Shaping a minibinder against a four-helix bundle

Our starting design is a 93-residue minibinder that lays its third and fourth helices against a four-helix bundle protein from the Bacteroidota/Chlorobiota group. The structures here are models, and every effect on binding is a prediction drawn from them, not a measurement.

The target: MYGLTSQIKRAALSIPSNIAEGAGRQSRAEFIRFLYIALGSASELETQLELAYRLGFMEELHAFQIKMSYIKSMLSGLIKSLKS

The starting binder: SRRRRARALLDRLRRRIRSGGSSSVPSDDERAELRALLDDDDDDPDSFSDAFLRALLESFEAFEQSPRFTPDAFELFVDILDAFLDLMDQLDD

Structure prediction before any mutation:
Amino acid sequence: MYGLTSQIKRAALSIPSNIAEGAGRQSRAEFIRFLYIALGSASELETQLELAYRLGFMEELHAFQIKMSYIKSMLSGLIKSLKS
Amino acid sequence: SRRRRARALLDRLRRRIRSGGSSSVPSDDERAELRALLDDDDDDPDSFSDAFLRALLESFEAFEQSPRFTPDAFELFVDILDAFLDLMDQLDD
Repeated sequence: MYGLTSQIKRAALSIPSNIAEGAGRQSRAEFIRFLYIALGSASELETQLELAYRLGFMEELHAFQIKMSYIKSMLSGLIKSLKS
Repeated sequence: SRRRRARALLDRLRRRIRSGGSSSVPSDDERAELRALLDDDDDDPDSFSDAFLRALLESFEAFEQSPRFTPDAFELFVDILDAFLDLMDQLDD
């Protein structure tokens, strides 16, 4: 539990941190790159939350899955918007 | 609290965007409120909640200053930040 909780918090923090880093860049290509990094962190967080649920550290996974799906969809939409 | 104030700010921004508000979102008052949240020195640097909130507010400020800003992209970004605040509530130590 100790190490997994730490990993969950780190992955969750990484998402907004990479968005902020990318948004500070002057290049559209670099912004998109950091958004892909943030998207990867969201997938990592998803996996860690599923593991926490299976190990009994969480009672409810469904609400988190909905939020993570929404976050990943929003990040993907932003990337698509910047590519057009 | 900073979390409650940040959520209130994001809720106001989302409502203004959805009501067909001006492309001047955020307003000058909203930018000042964001700055005040970022300048709060009461942060506990060892607190996950404080670190997470700071990262969210910094990403918000960086995005609103982006040369790639559009109203549609900004609304999407505000929805992302609100979803992360909800996630932080569930992960809070």

Binder helix 3 runs along the target from Lys9 past Pro16 to Ala20. Helix 4 covers a largely hydrophobic stretch from the target's Phe64 to Leu78, with a salt bridge from binder Asp86 to target Lys67. Each step mutates the baseline, the best binder so far.

We begin with Leu76→Phe/Leu87→Ser, which scores below the baseline. Leu76 lay against the target's Met74, Gly77 and Leu78, and Leu87 against its Phe64 and Met68. The mutant has no reliable placement, so we can only suspect that a small polar serine suits that greasy patch poorly.

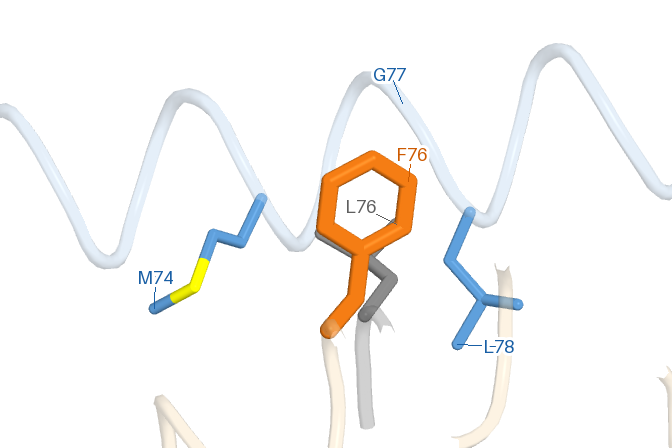
Leu76→Phe beside target Met74, Gly77 and Leu78, with the old side chain gray, the new one orange and target residues blue. In every panel, a dashed line is a polar contact in that particular model; the description keeps to bonds found in a majority of the models.

Ala62→Tyr/Leu76→Ile/Gln90→Phe scores level with the baseline. Tyr62 extends from the target's Ala20 to Ala23 and Gly24, but Ile76 retains only Met74, and Phe90 trades target Lys67 for Met58. Gains and losses may cancel.

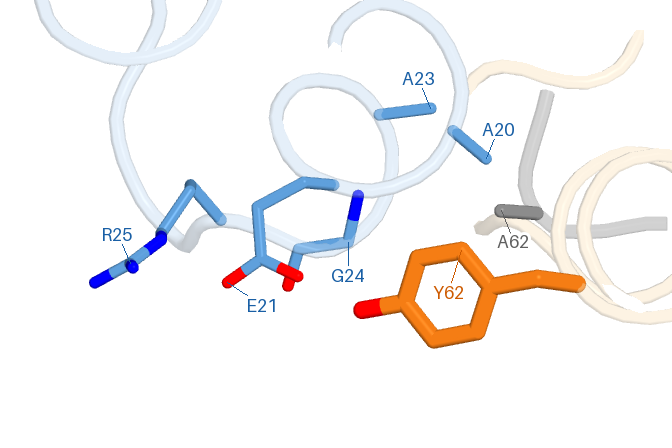
Ala62→Tyr near target Ala20, Ala23 and Gly24.

Phe52→Tyr/Leu91→Ser also makes little difference. Tyrosine keeps the ring's contacts with target Ala12, Leu13 and Pro16. Serine gives up the target's Ile8 and only grazes Phe64, suggesting that Leu91, near the binder's end, carries little weight.

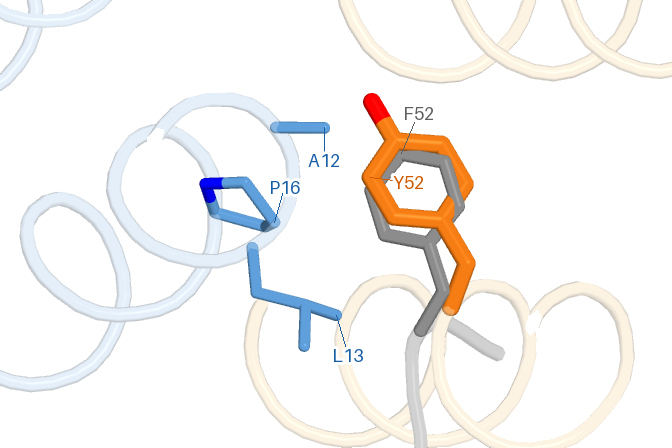
Phe52→Tyr beside target Ala12, Leu13 and Pro16.

With Ile80→Lys/Leu87→Ala/Asp93→Gly, the design scores below the baseline, and its position becomes uncertain. Asp93 had no stable partner, so the likelier causes are a charge where Ile80 met target Met74 and Leu75, and another shortening of Leu87.

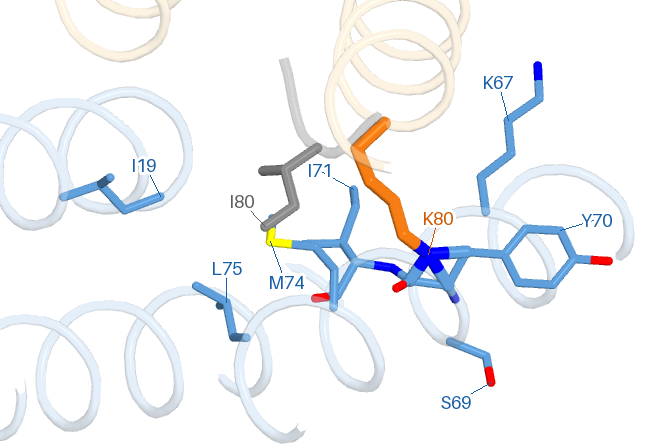
Ile80→Lys among target Ile71, Met74 and Leu75.

Leu56→Gln/Asp86→Gly/Leu91→His scores lower too, again without a trustworthy model of the complex. It replaces the leucine on target Pro16 with a polar group, removes the acid that paired with Lys67, and alters the contact with Ile8 and Phe64. We cannot separate these effects.

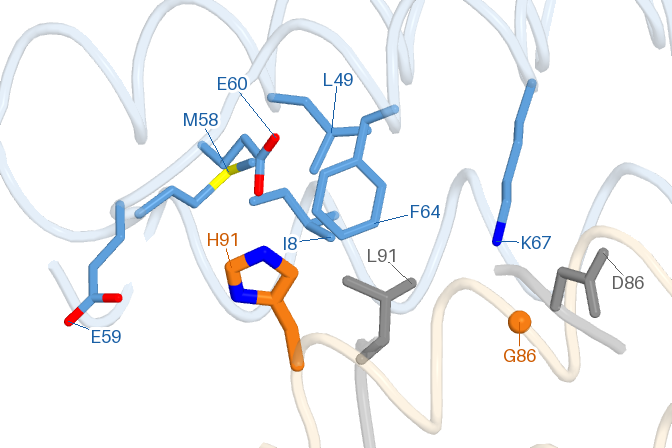
Leu91→His and Asp86→Gly near target Ile8, Phe64 and Lys67.

Next comes Leu76→Tyr/Asp79→Gly, which scores above the baseline. Tyrosine keeps the target's Met74, Gly77 and Leu78 and reaches on to Ser81, as a long ring with a polar tip can. Gly79 gives up the aspartate's contact with Met74 and just brushes Tyr70. Elsewhere, binder Ser66 meets target Ala23, and binder Arg68 meets Phe31. Either mutation could be responsible, and both carry forward.

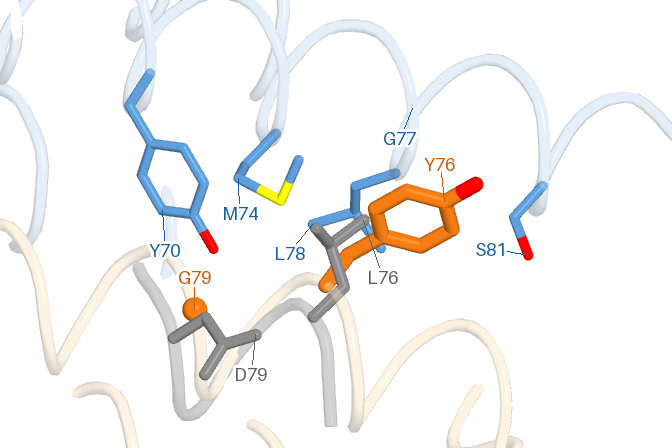
Leu76→Tyr and Asp79→Gly beside target Tyr70, Met74, Leu78 and Ser81.

Ala62→Asp/Ala83→Tyr scores far below this new baseline. The alanines sat against the target, Ala62 on Ala20 and Ala83 on Tyr70 and Ile71. No dependable pose emerges, but a charge on a nonpolar surface or a ring in an alanine-sized space could each explain the drop.

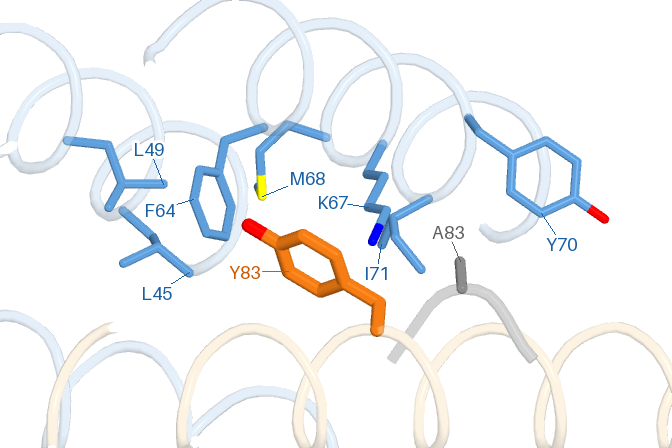
Ala83→Tyr near target Lys67, Tyr70 and Ile71.

For Arg68→Glu/Phe84→Leu, the result is far above the baseline. Arg68, in a binder loop, hydrogen-bonded to the backbone of target Gln26 but lay against Arg28, a like charge. Glutamate loses that bond, forms a salt bridge with Arg28, keeps Phe31 and adds Leu82. Leu84 holds the target's Ile15 and Pro16 while releasing Ile71. Relief of repulsion and an easier fit are both plausible, and the pair joins the baseline.

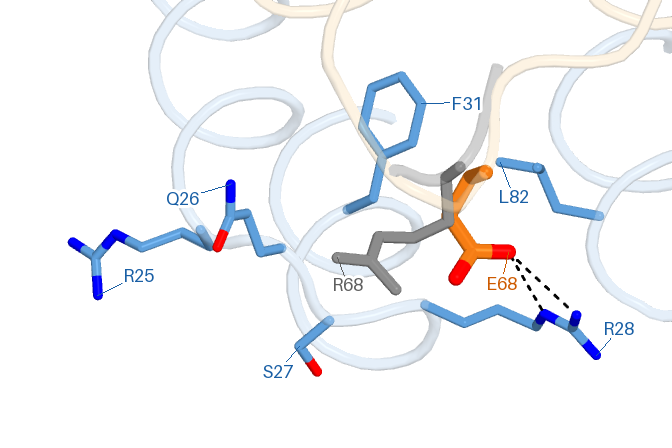
Arg68→Glu beside target Gln26, Arg28, Phe31 and Leu82.

Leu56→Val/Ser59→Pro scores below it. Val56 still touches target Pro16, and Pro59 still touches Ile19 and Ala20, though binder Pro67 loses Gln26. The contacts explain little; proline, and less so valine, may strain helix 3.

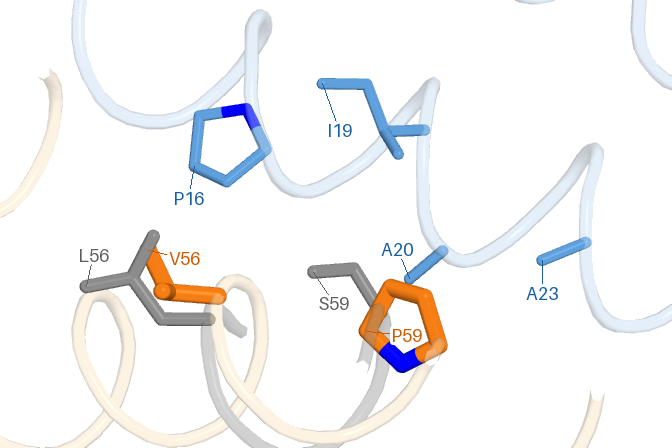
Ser59→Pro and Leu56→Val facing target Pro16, Ile19 and Ala20.

Glu68→Leu/Asp82→Ser comes out about even. Leucine rests on the target's Ser27, Arg28 and Phe31 without a salt bridge, and binder position 82 has no lasting contact either way. So the bridge looks dispensable, and any earlier benefit at 68 may have come from removing the arginine.

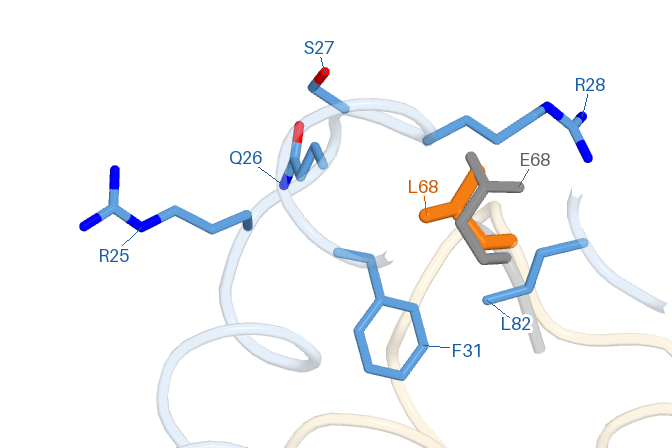
Glu68→Leu beside target Ser27, Arg28 and Phe31.

Pro67→Gly/Tyr76→Val likewise matches the baseline. Glycine lets go of target Gln26, while valine keeps Met74 and Leu78 but loses Gly77 and Ser81. That cautions us against crediting the tyrosine's reach for the earlier gain.

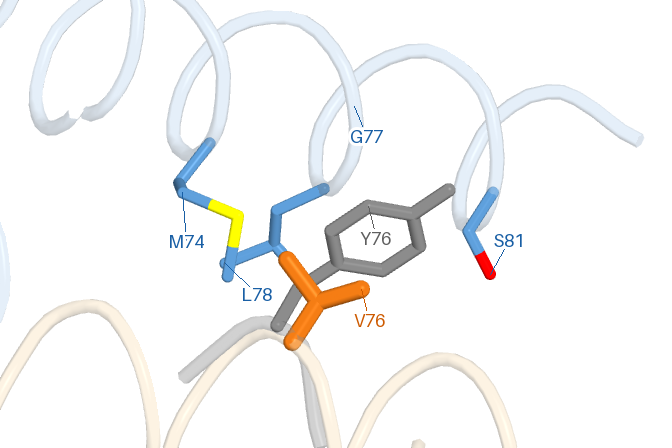
Tyr76→Val near target Met74, Gly77, Leu78 and Ser81.

Now take Leu84→Trp/Leu87→Phe, which scores far below the baseline. Both rings touch more of the target: Trp84 adds Met68 and Ile71, and Phe87 adds Leu45 and Leu49. Yet on helix 3, binder Phe48 loses target Ala12, and Ala51 loses Leu13. The bulk may wedge the binder out of place.

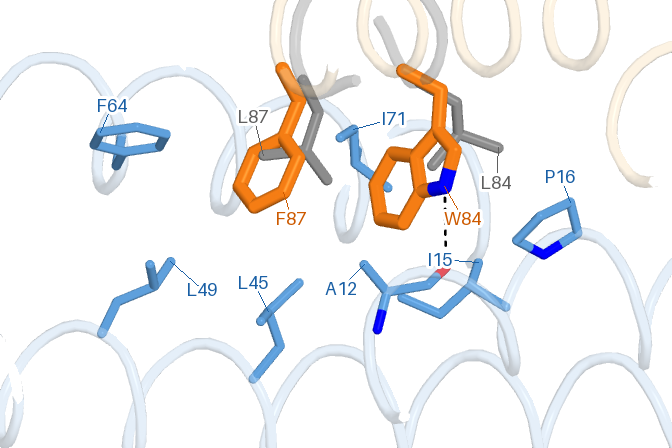
Leu87→Phe and Leu84→Trp among target Ile15, Leu45, Leu49, Phe64 and Ile71.

Glu58→Val/Ser59→Ala leaves the standing unchanged. Valine settles against target Ala20, which glutamate only skimmed, and alanine covers Ile19 and Ala20 as serine did. The serine's hydroxyl seems unnecessary.

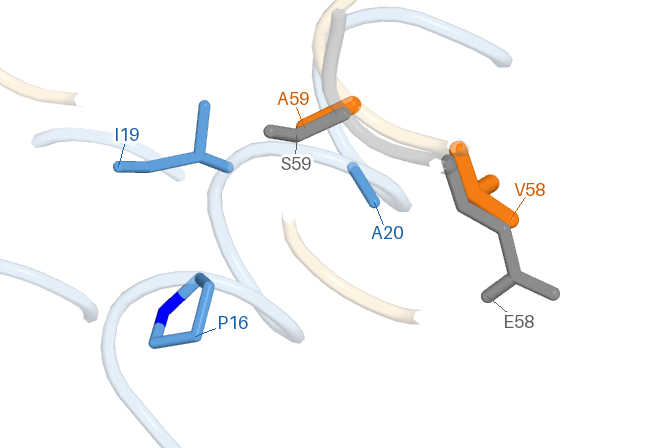
Ser59→Ala and Glu58→Val near target Ile19 and Ala20.

Phe52→Tyr/Ile80→Val scores alongside the baseline. Tyrosine again preserves the contacts at 52. Valine keeps the target's Met74 and Leu75 but drops Leu78, which binder Phe77 picks up, perhaps compensating.

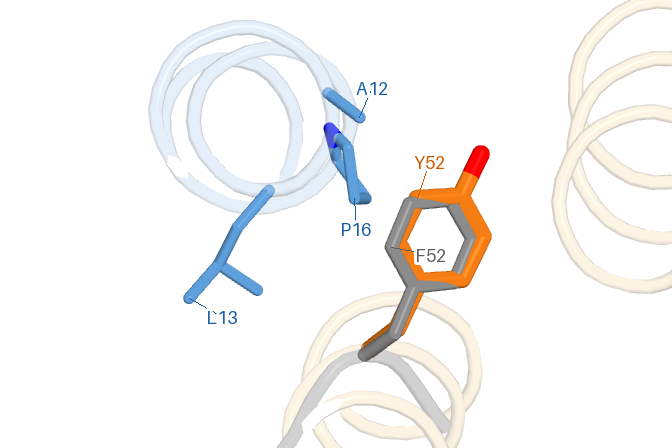
Phe52→Tyr against target Ala12, Leu13 and Pro16.

Leu56→Phe/Asp86→Ala falls below the baseline. The phenylalanine hardly reaches target Pro16, and alanine still touches Lys67 but cannot pair with its charge. A new hydrogen bond from binder Arg14 to target Tyr70 apparently does not make up for this.

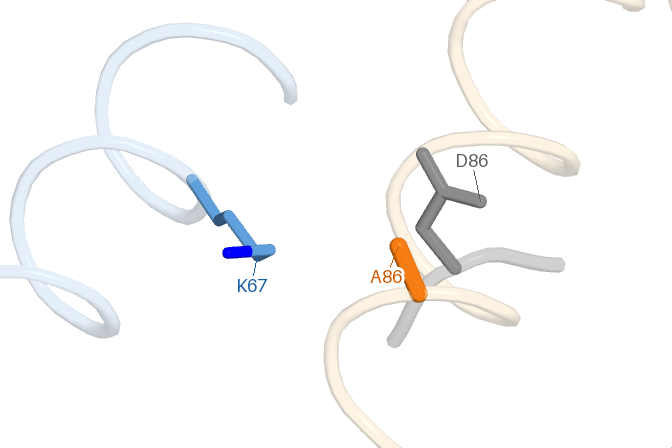
Asp86→Ala beside target Lys67.

Ala55→Val/Leu56→Phe/Leu91→Ala scores far below the baseline. Val55 adds target Ser17 to its Pro16 contact, Phe56 has no consistent partner, and Ala91 loses Ile8. Binder Phe52 and Ser59 also slip from Ala12 and Ala20. Since serine was tolerated at 91, crowding around the target's Pro16 is the stronger suspect.

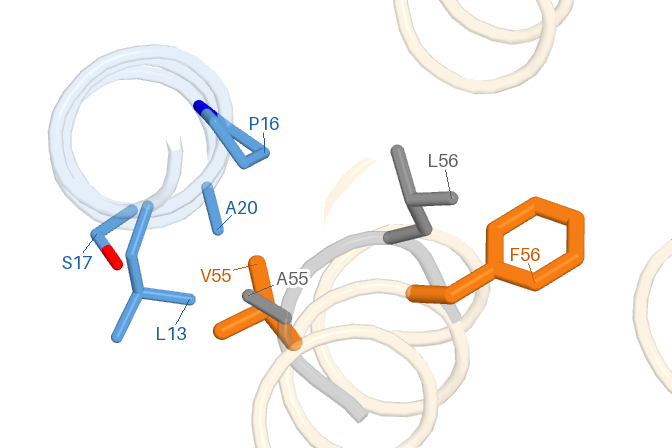
Ala55→Val and Leu56→Phe near target Pro16 and Ser17.

With Ile80→Val/Leu84→Asn, we land below the baseline. Val80 behaves as it did in an earlier, neutral step, which points to the asparagine. It only brushes the target's Ile15, Pro16 and Ile71, and its polar amide is a poor match for them.

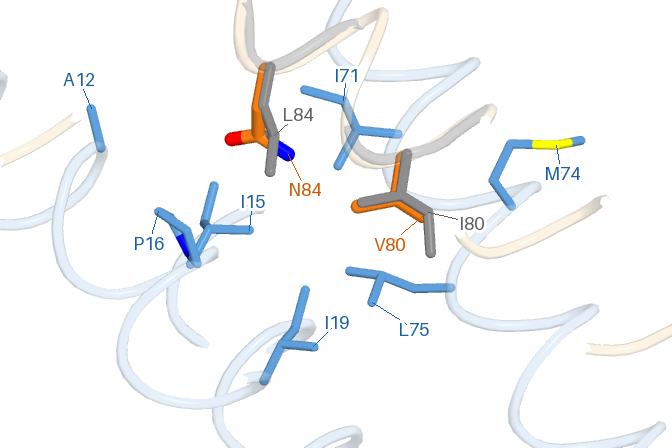
Ile80→Val and Leu84→Asn near target Ile15, Pro16, Met74 and Leu75.

Phe48→Asp/Phe63→Val scores on a par with the baseline. Aspartate leaves target Ala12 but stays by Lys9 and hydrogen-bonds to Ser6. Valine makes only glancing contact with the target's Phe31, Ile19 and Ala23. Contacts along helix 3 shift, and neither ring appears essential.

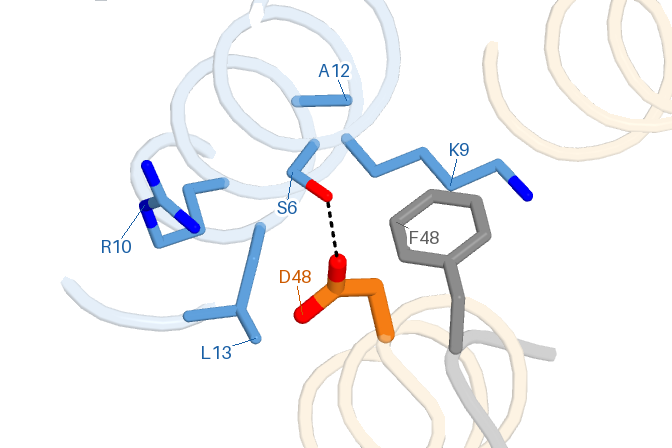
Phe48→Asp near target Ser6, Lys9 and Ala12.

Ala51→Arg/Phe52→Met/Gln90→Met scores above the baseline and is kept. Arg51 lies against target Leu13, as alanine did, and Met52 keeps Leu13 while leaving Ala12 and Pro16. Met90 adds the target's Ala63 to Phe64. Binder Ala62 regains Ala20, and Phe63 reaches Leu78. Flexible side chains may let the helices settle better, but no single mutation can take the credit.

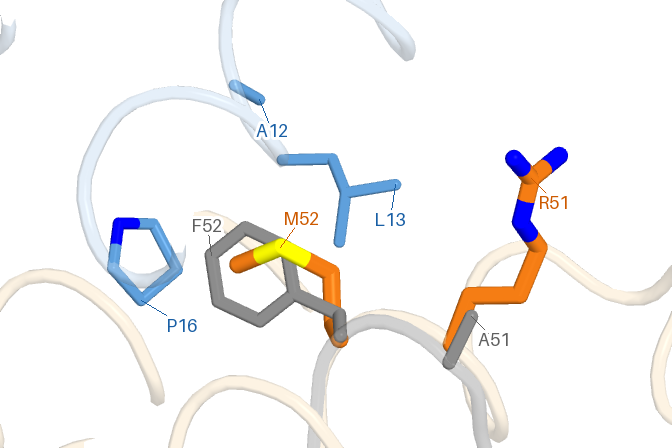
Phe52→Met and Ala51→Arg near target Ala12, Leu13 and Pro16.

That gives us the best design, which scores far above the start and has a confidently predicted interface. It carries Ala51→Arg/Phe52→Met/Arg68→Glu/Leu76→Tyr/Asp79→Gly/Phe84→Leu/Gln90→Met.

The final binder: SRRRRARALLDRLRRRIRSGGSSSVPSDDERAELRALLDDDDDDPDSFSDRMLRALLESFEAFEQSPEFTPDAFEYFVGILDALLDLMDMLDD

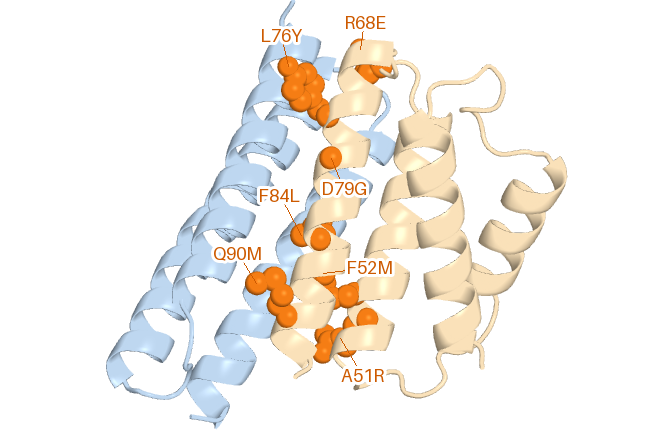
The final complex, with the target pale blue, the binder pale orange and side chains that differ from the start as orange spheres.

So what does this target want? With the caution that mutations came in groups, the predictions favor medium-sized hydrophobic side chains at the center: binder Leu56 on target Pro16, Leu84 on Ile15 and Pro16, Leu87 on Phe64 and Met68, and isoleucine or valine at 80 on Met74 and Leu75. They favor keeping binder positions 55, 59 and 83 small, retaining Asp86 opposite target Lys67, and placing glutamate or leucine at 68 beside target Arg28.

The predictions also favor tyrosine or valine at binder position 76 alongside Gly79, and the combination of Arg51, Met52 and Met90, while positions 48, 63 and 91 look forgiving. What they suggest avoiding is polar or charged groups on the central hydrophobic surface, proline within helix 3, and large rings at 56, 83, 84 or 87, even when those rings touch more of the target.